A minibinder against a Caenorhabditis ubiquitin-like domain-containing protein

The starting design is a 78-residue minibinder that sits edge-on against its target, a ubiquitin-like domain-containing protein from Caenorhabditis, pairing its fourth strand with a target strand and resting its helix alongside.

Target sequence: MPKKNVSFRDGVIIRVVKKHDLIIEFLVKETTKMEKVKSKFAEELGVDKSHLCFIYKDRFIAHDDTAQTLGLQHRDEITVLSLEQAEPGVYDLVGLD

Starting design: SLEIFYFTYIFDGYLVILKIELDDGLLISVSVRLIKLGSGEEPINLQIDVDEEPVDDVDEKADEIKEIVNEIIEYLEQ

The predicted pose of the binder on its target:
Amino acid sequence: MPKKNVSFRDGVIIRVVKKHDLIIEFLVKETTKMEKVKSKFAEELGVDKSHLCFIYKDRFIAHDDTAQTLGLQHRDEITVLSLEQAEPGVYDLVGLD
Amino acid sequence: SLEIFYFTYIFDGYLVILKIELDDGLLISVSVRLIKLGSGEEPINLQIDVDEEPVDDVDEKADEIKEIVNEIIEYLEQ
């Protein structure tokens, strides 16, 4: 169908994981803004996304990041932590953005 | 206003539950739950990223989404 440009072969499936809480698989396009992923995950978890920290390969995911800027590949995993669970120095790094 | 549509079907041993959300007729969310029948495994929660677009016929949109989901199920069966 011409109206739908998202197919499994045109996108990547990534796992967004908050251990002991919630796991969601996201099928995203390279251009998908990670803000959208963060918002949907927080919505499903029932919390404000400002209380969460999203990490990929030891980097914090910025609001302007996309699957492309992060180089996300199939079955890549994004770790979600509440800010209380992160090490103290992590709060300073999140605040610098 | 928000409208939520559910579609349920079986494919390749999976029970599939689609949740399609429209806001003022615009597609805003597609959520999928995959349940492997008879396995006792935890369901898979899948979110398909969609561009906001008008949806005139939600049944037709669901059929498009089923094609994507069925491809994913076949991938899982590798």

All structures here are computed, and every effect on binding is a judgment drawn from the predicted interface, with nothing measured.

Binder N45, Q47 and D49 make backbone hydrogen bonds with target E25 and L27. Nearby, binder E21, D49 and D51 form salt bridges with target K40, K36 and K29, respectively. From the binder's helix, E71, I72 and Y75 gather around target F8. Each trial mutates the best design so far, which I call the template.

Trial 1. With S29W and D49W, predicted binding is much weaker. In the template, binder S29 hydrogen-bonds to target K40, while D49 engages target T32 and K36. The variant cannot be placed reliably on the target. Trading small polar groups for bulky rings probably disrupts this patch, but either mutation could be responsible.

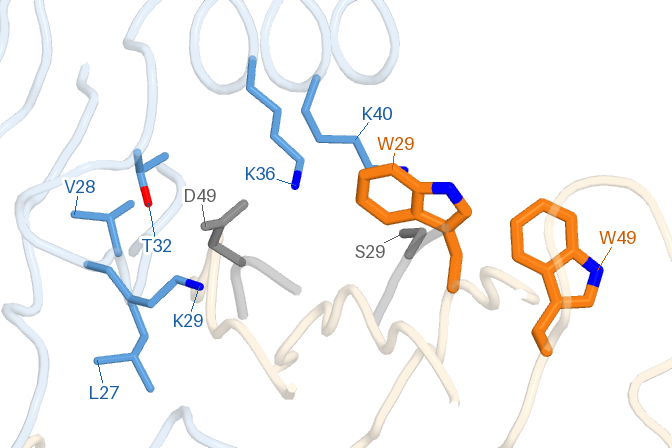
D49W and S29W laid onto the earlier pose near target T32, K36 and K40, with old side chains gray, new ones orange and target residues blue. In every panel, a dashed line is a polar contact in that particular model; the text follows the consensus of the predictions, so the two can differ.

Trial 2. I65R makes the modelled interaction much weaker. Binder I65, on the helix, has no persistent target contact, yet the arginine variant finds no convincing binding mode. Lost contacts at this position cannot explain that; perhaps the charge disturbs the binder's own hydrophobic packing.

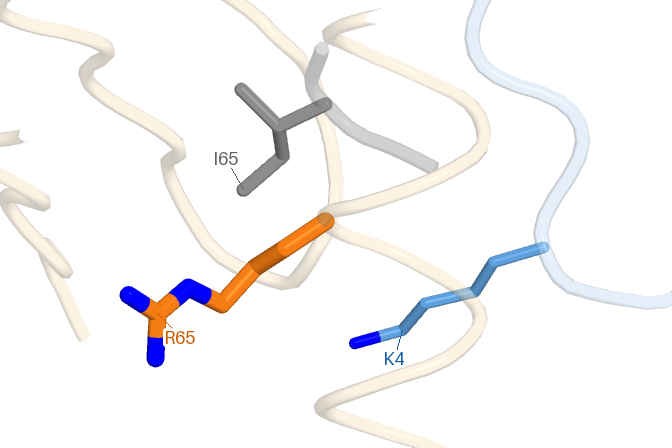
I65R, shown with target K4.

Trial 3. The D49H and I72M variant is predicted to bind far more weakly. It replaces both the carboxylate that pairs with target K36 and the branched side chain against target F8 and I13, and its placement becomes uncertain. Both replacements of D49 fare badly, suggesting that the aspartate matters, although neither is made alone.

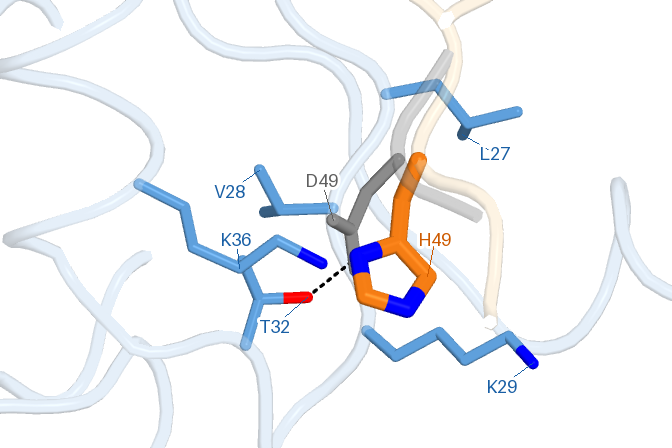
D49H beside target L27, V28, K29, T32 and K36.

Trial 4. Combining Q47L, E64D and I68E weakens predicted binding. Binder L47 keeps the glutamine's contacts, and D64 gives up only a glancing touch on target M1. Binder E68 now lies against target K4 and V6, while I72 loses target I13. A charge near this hydrophobic patch may be costly, but the three effects cannot be separated.

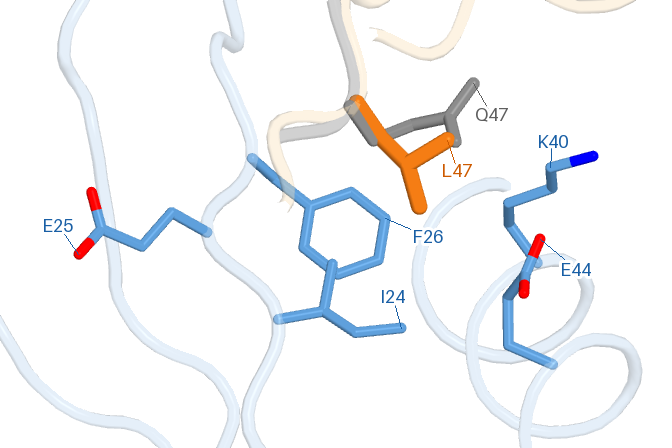
Q47L among target I24, E25, F26, K40 and E44.

Trial 5. With Q47I and I72V, the modelled interaction gets stronger, and this variant becomes the template. Binder I47 preserves the strand pairing and the packing against target I24, F26 and K40, and also reaches E44; binder V72 still meets target F8 and I13. The pose shifts, bringing binder E67 and I68 to target R9 and breaking the links from binder E21 and S29 to target K40. Isoleucine favors strands and plausibly suits this partly hydrophobic surface, though the valine may contribute too.

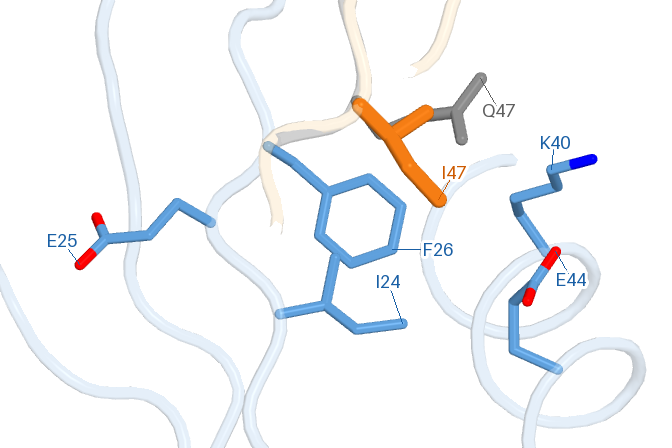
Q47I with target I24, E25, F26, K40 and E44.

Trial 6. Y75F is predicted to bind more tightly and is carried forward. The ring keeps target F8, H74 and R75 and exchanges V6 for I13. Elsewhere, binder S29 regains its hydrogen bond to target K40, and the contacts with target R9 disappear. My reading is that the ring settles more comfortably against F8 and I13 without a hydroxyl to accommodate.

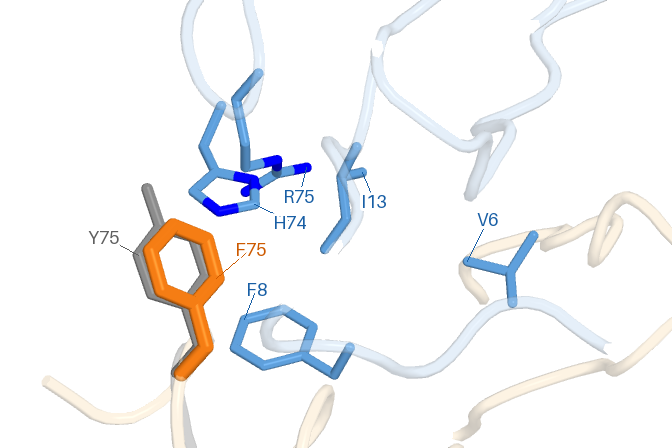
Y75F amid target V6, F8, I13, H74 and R75.

Trial 7. Predicted binding is weaker with N45D and I47Y. The backbone pairing survives, and binder Y47 even adds a hydrogen bond to target E44, but S29 loses its bond to target K40. The ring may be too bulky here, or binder D45 may be repelled by target E25. An extra hydrogen bond does not guarantee a better interface.

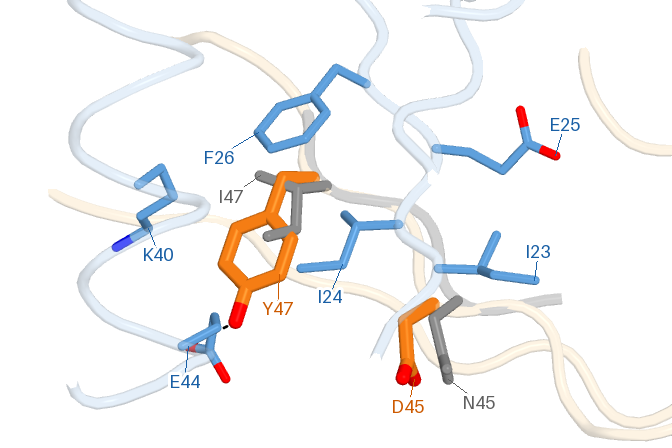
I47Y and N45D alongside target I23, I24, E25, F26, K40 and E44.

Trial 8. E60Q leaves predicted binding essentially unchanged, and the template stays. Neither side chain at this helix position keeps in contact with the target, so the charge appears dispensable.

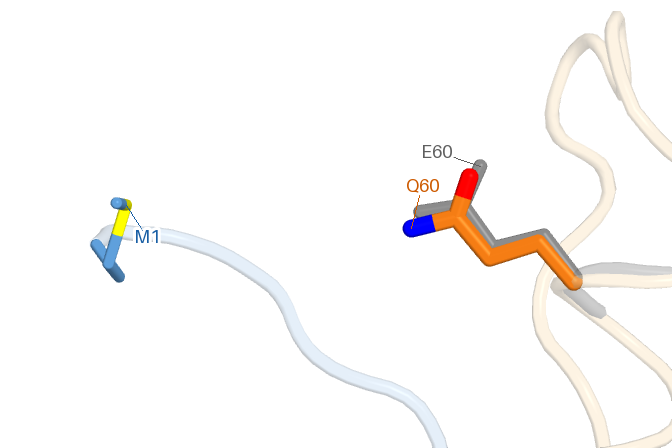
E60Q, shown with target M1.

Trial 9. E64Q together with F75L weakens the modelled interaction. Binder F75 touches target F8, I13, H74 and R75, whereas leucine reaches only F8; binder D49 and V50 also lose some packing. Since E64 merely grazes target K3, loss of the broad aromatic ring is the likelier cause, though it is not tested separately.

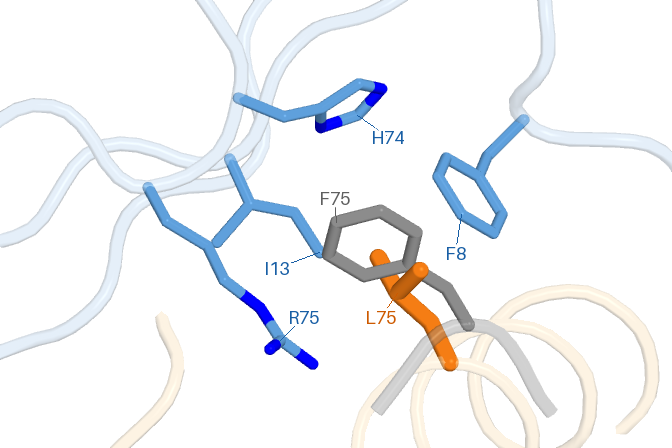
F75L with target F8, I13, H74 and R75.

Trial 10. Carrying L27Q and N45K, the binder is predicted to bind much more weakly. Binder L27 only brushes target N5, while binder N45 pairs with the backbone of target E25. Lysine could in principle keep that bond, but no dependable pose emerges to inspect. A polar residue in the binder's third strand might unsettle its fold, or the lysine might disturb the paired edge.

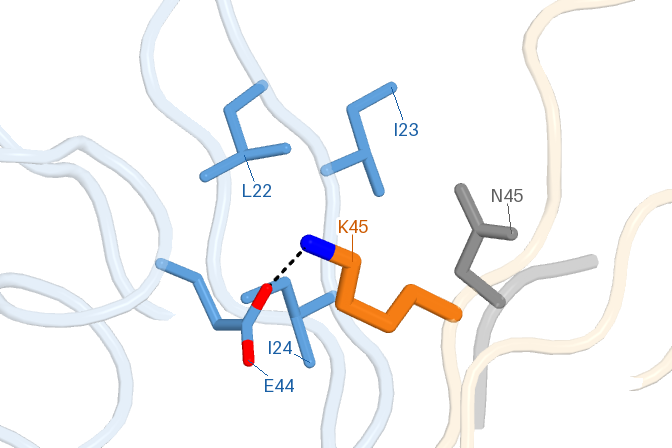
N45K near target L22, I23, I24 and E44.

Trial 11. L76F strengthens predicted binding and joins the template. The leucine contacts only target R75, whereas phenylalanine also reaches I13 and E25. The larger ring seems to extend the packing beside binder F75, outweighing a lost contact between binder V50 and target N5.

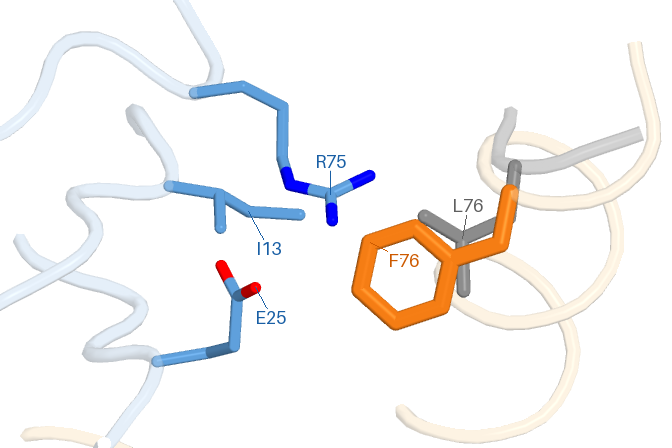
L76F beside target I13, E25 and R75.

Trial 12. After K61F, the modelled interaction is about as strong as before, so the template is unchanged. The lysine has no lasting target contact, and the ring just skims target N5. Binder D51 gains a salt bridge to target K36, without evident benefit.

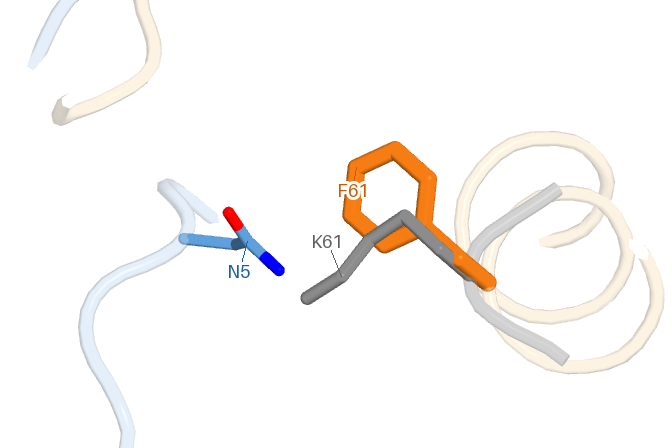
K61F, shown with target N5.

Trial 13. D51Q, E53W and E71Y together make predicted binding much weaker. Binder Q51 loses the salt bridge to target K29, W53 finds no steady partner, and Y71 rests against target F8 as the glutamate does. Removing three negative charges probably suits this lysine-rich site poorly, although no single mutation can be blamed.

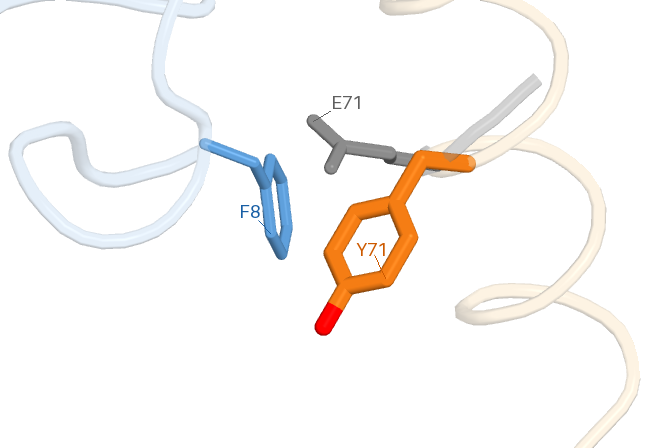
E71Y next to target F8.

Trial 14. F11Y makes no appreciable difference to predicted binding, and the template stays as it is. Neither ring at this position in the binder's first strand engages the target.

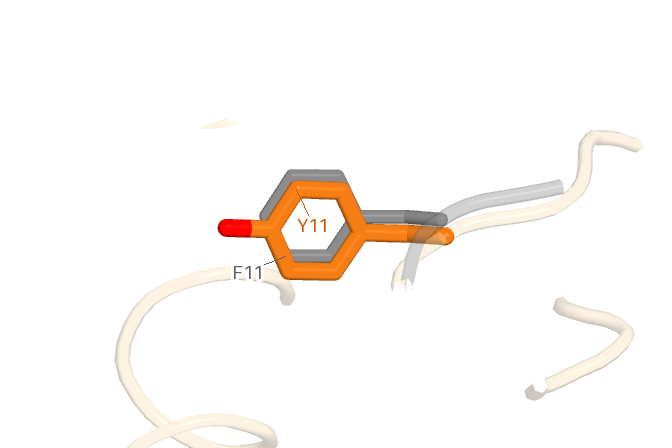
F11Y, with no target residue close enough to draw.

Trial 15. With F11Y, L15E and K61F, the design is predicted to bind more tightly, and all three enter the template. None of these positions holds a target contact before or after. Binder D51 gains the salt bridge to target K36, but that also happens in trial 12 without benefit, so the contacts do not explain the result. Because F11Y and K61F are each neutral alone, I suspect either L15E or the combination, perhaps acting through overall charge or the binder's fold.

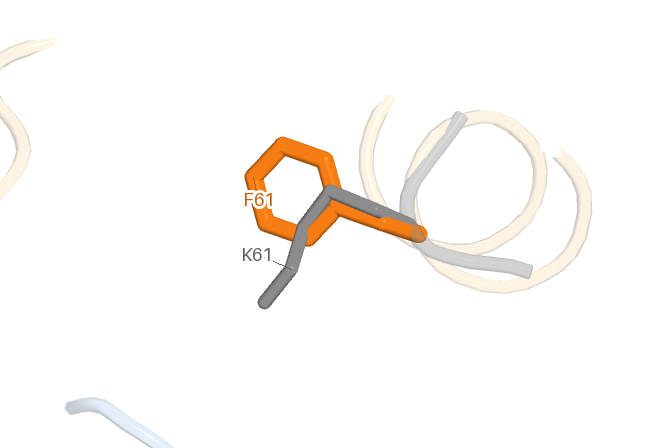
K61F, with no target residue near enough to show.

Trial 16. F76Y leaves the modelled interaction much the same and is not kept. Binder F76 by now lies against target I13 and R75. Tyrosine keeps R75 and gives up I13 for packing and a hydrogen bond with target E25, apparently an even trade.

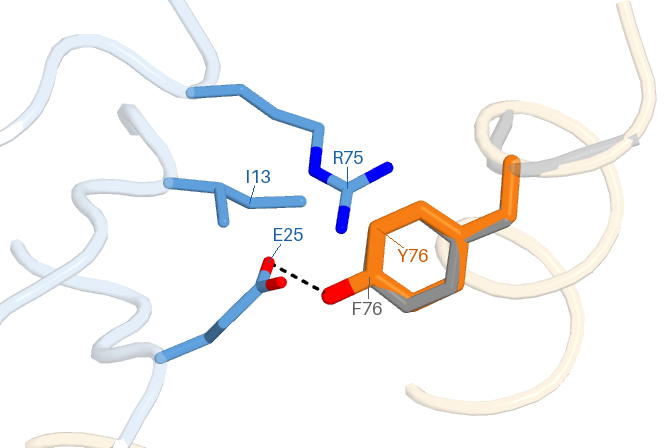
F76Y with target I13, E25 and R75.

Trial 17. Predicted binding holds roughly level with I68M, which is not carried forward. The isoleucine lightly touches target V6, F8 and L27, while methionine packs against V6, S7 and L27. Binder I48 meanwhile loses its contact with target L27, which may cancel the gain.

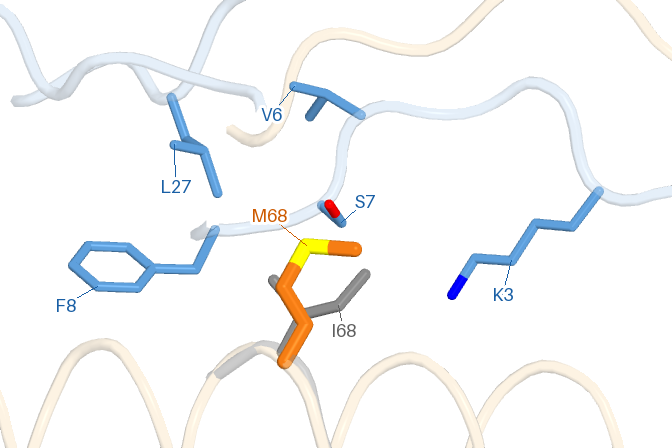
I68M among target K3, V6, S7, F8 and L27.

The best design overall comes from trial 15. It carries F11Y, L15E, Q47I, K61F, I72V, Y75F and L76F, has a confidently modelled interface, and is predicted to bind much more tightly than the starting design.

Final design: SLEIFYFTYIYDGYEVILKIELDDGLLISVSVRLIKLGSGEEPINLIIDVDEEPVDDVDEFADEIKEIVNEVIEFFEQ

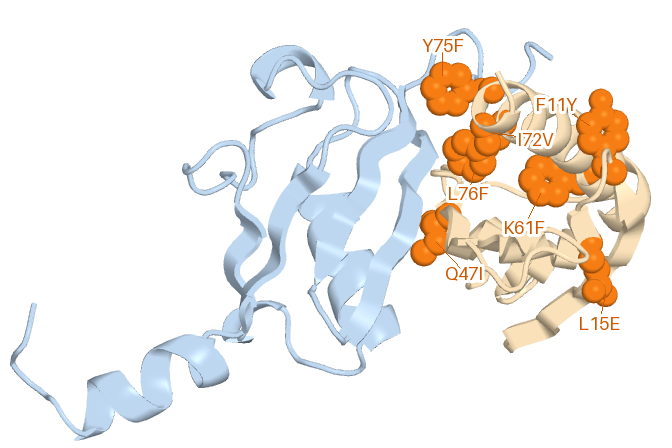
The whole final complex, with the target pale blue, the binder pale orange and side chains that differ from the start as orange spheres.

The predictions favor a binder whose residues 45 to 49 pair with the backbone of target E25 and L27. At binder position 47, facing target I24, F26, K40 and E44, the favored design has isoleucine; variants with leucine or tyrosine fare worse, though all three come with other mutations. Around this strand, the models favor small polar and acidic partners for the target's lysines: binder S29 for K40, D49 for K36, D51 for K29 and K36, and E53 for K4.

On the helix, the predictions favor hydrophobic packing around target F8, I13 and R75, supplied by binder V72, F75 and F76, with E71 alongside. The two phenylalanines have the cleanest support, since each improves predicted binding as a single mutation, and tyrosine does about as well at 76. The models argue against arginine at binder position 65. Less directly, because the evidence comes from combined mutations, they also discourage stripping the acids from the loop, shrinking the ring at 75, placing a charge at 45 or 68, or making position 27 polar.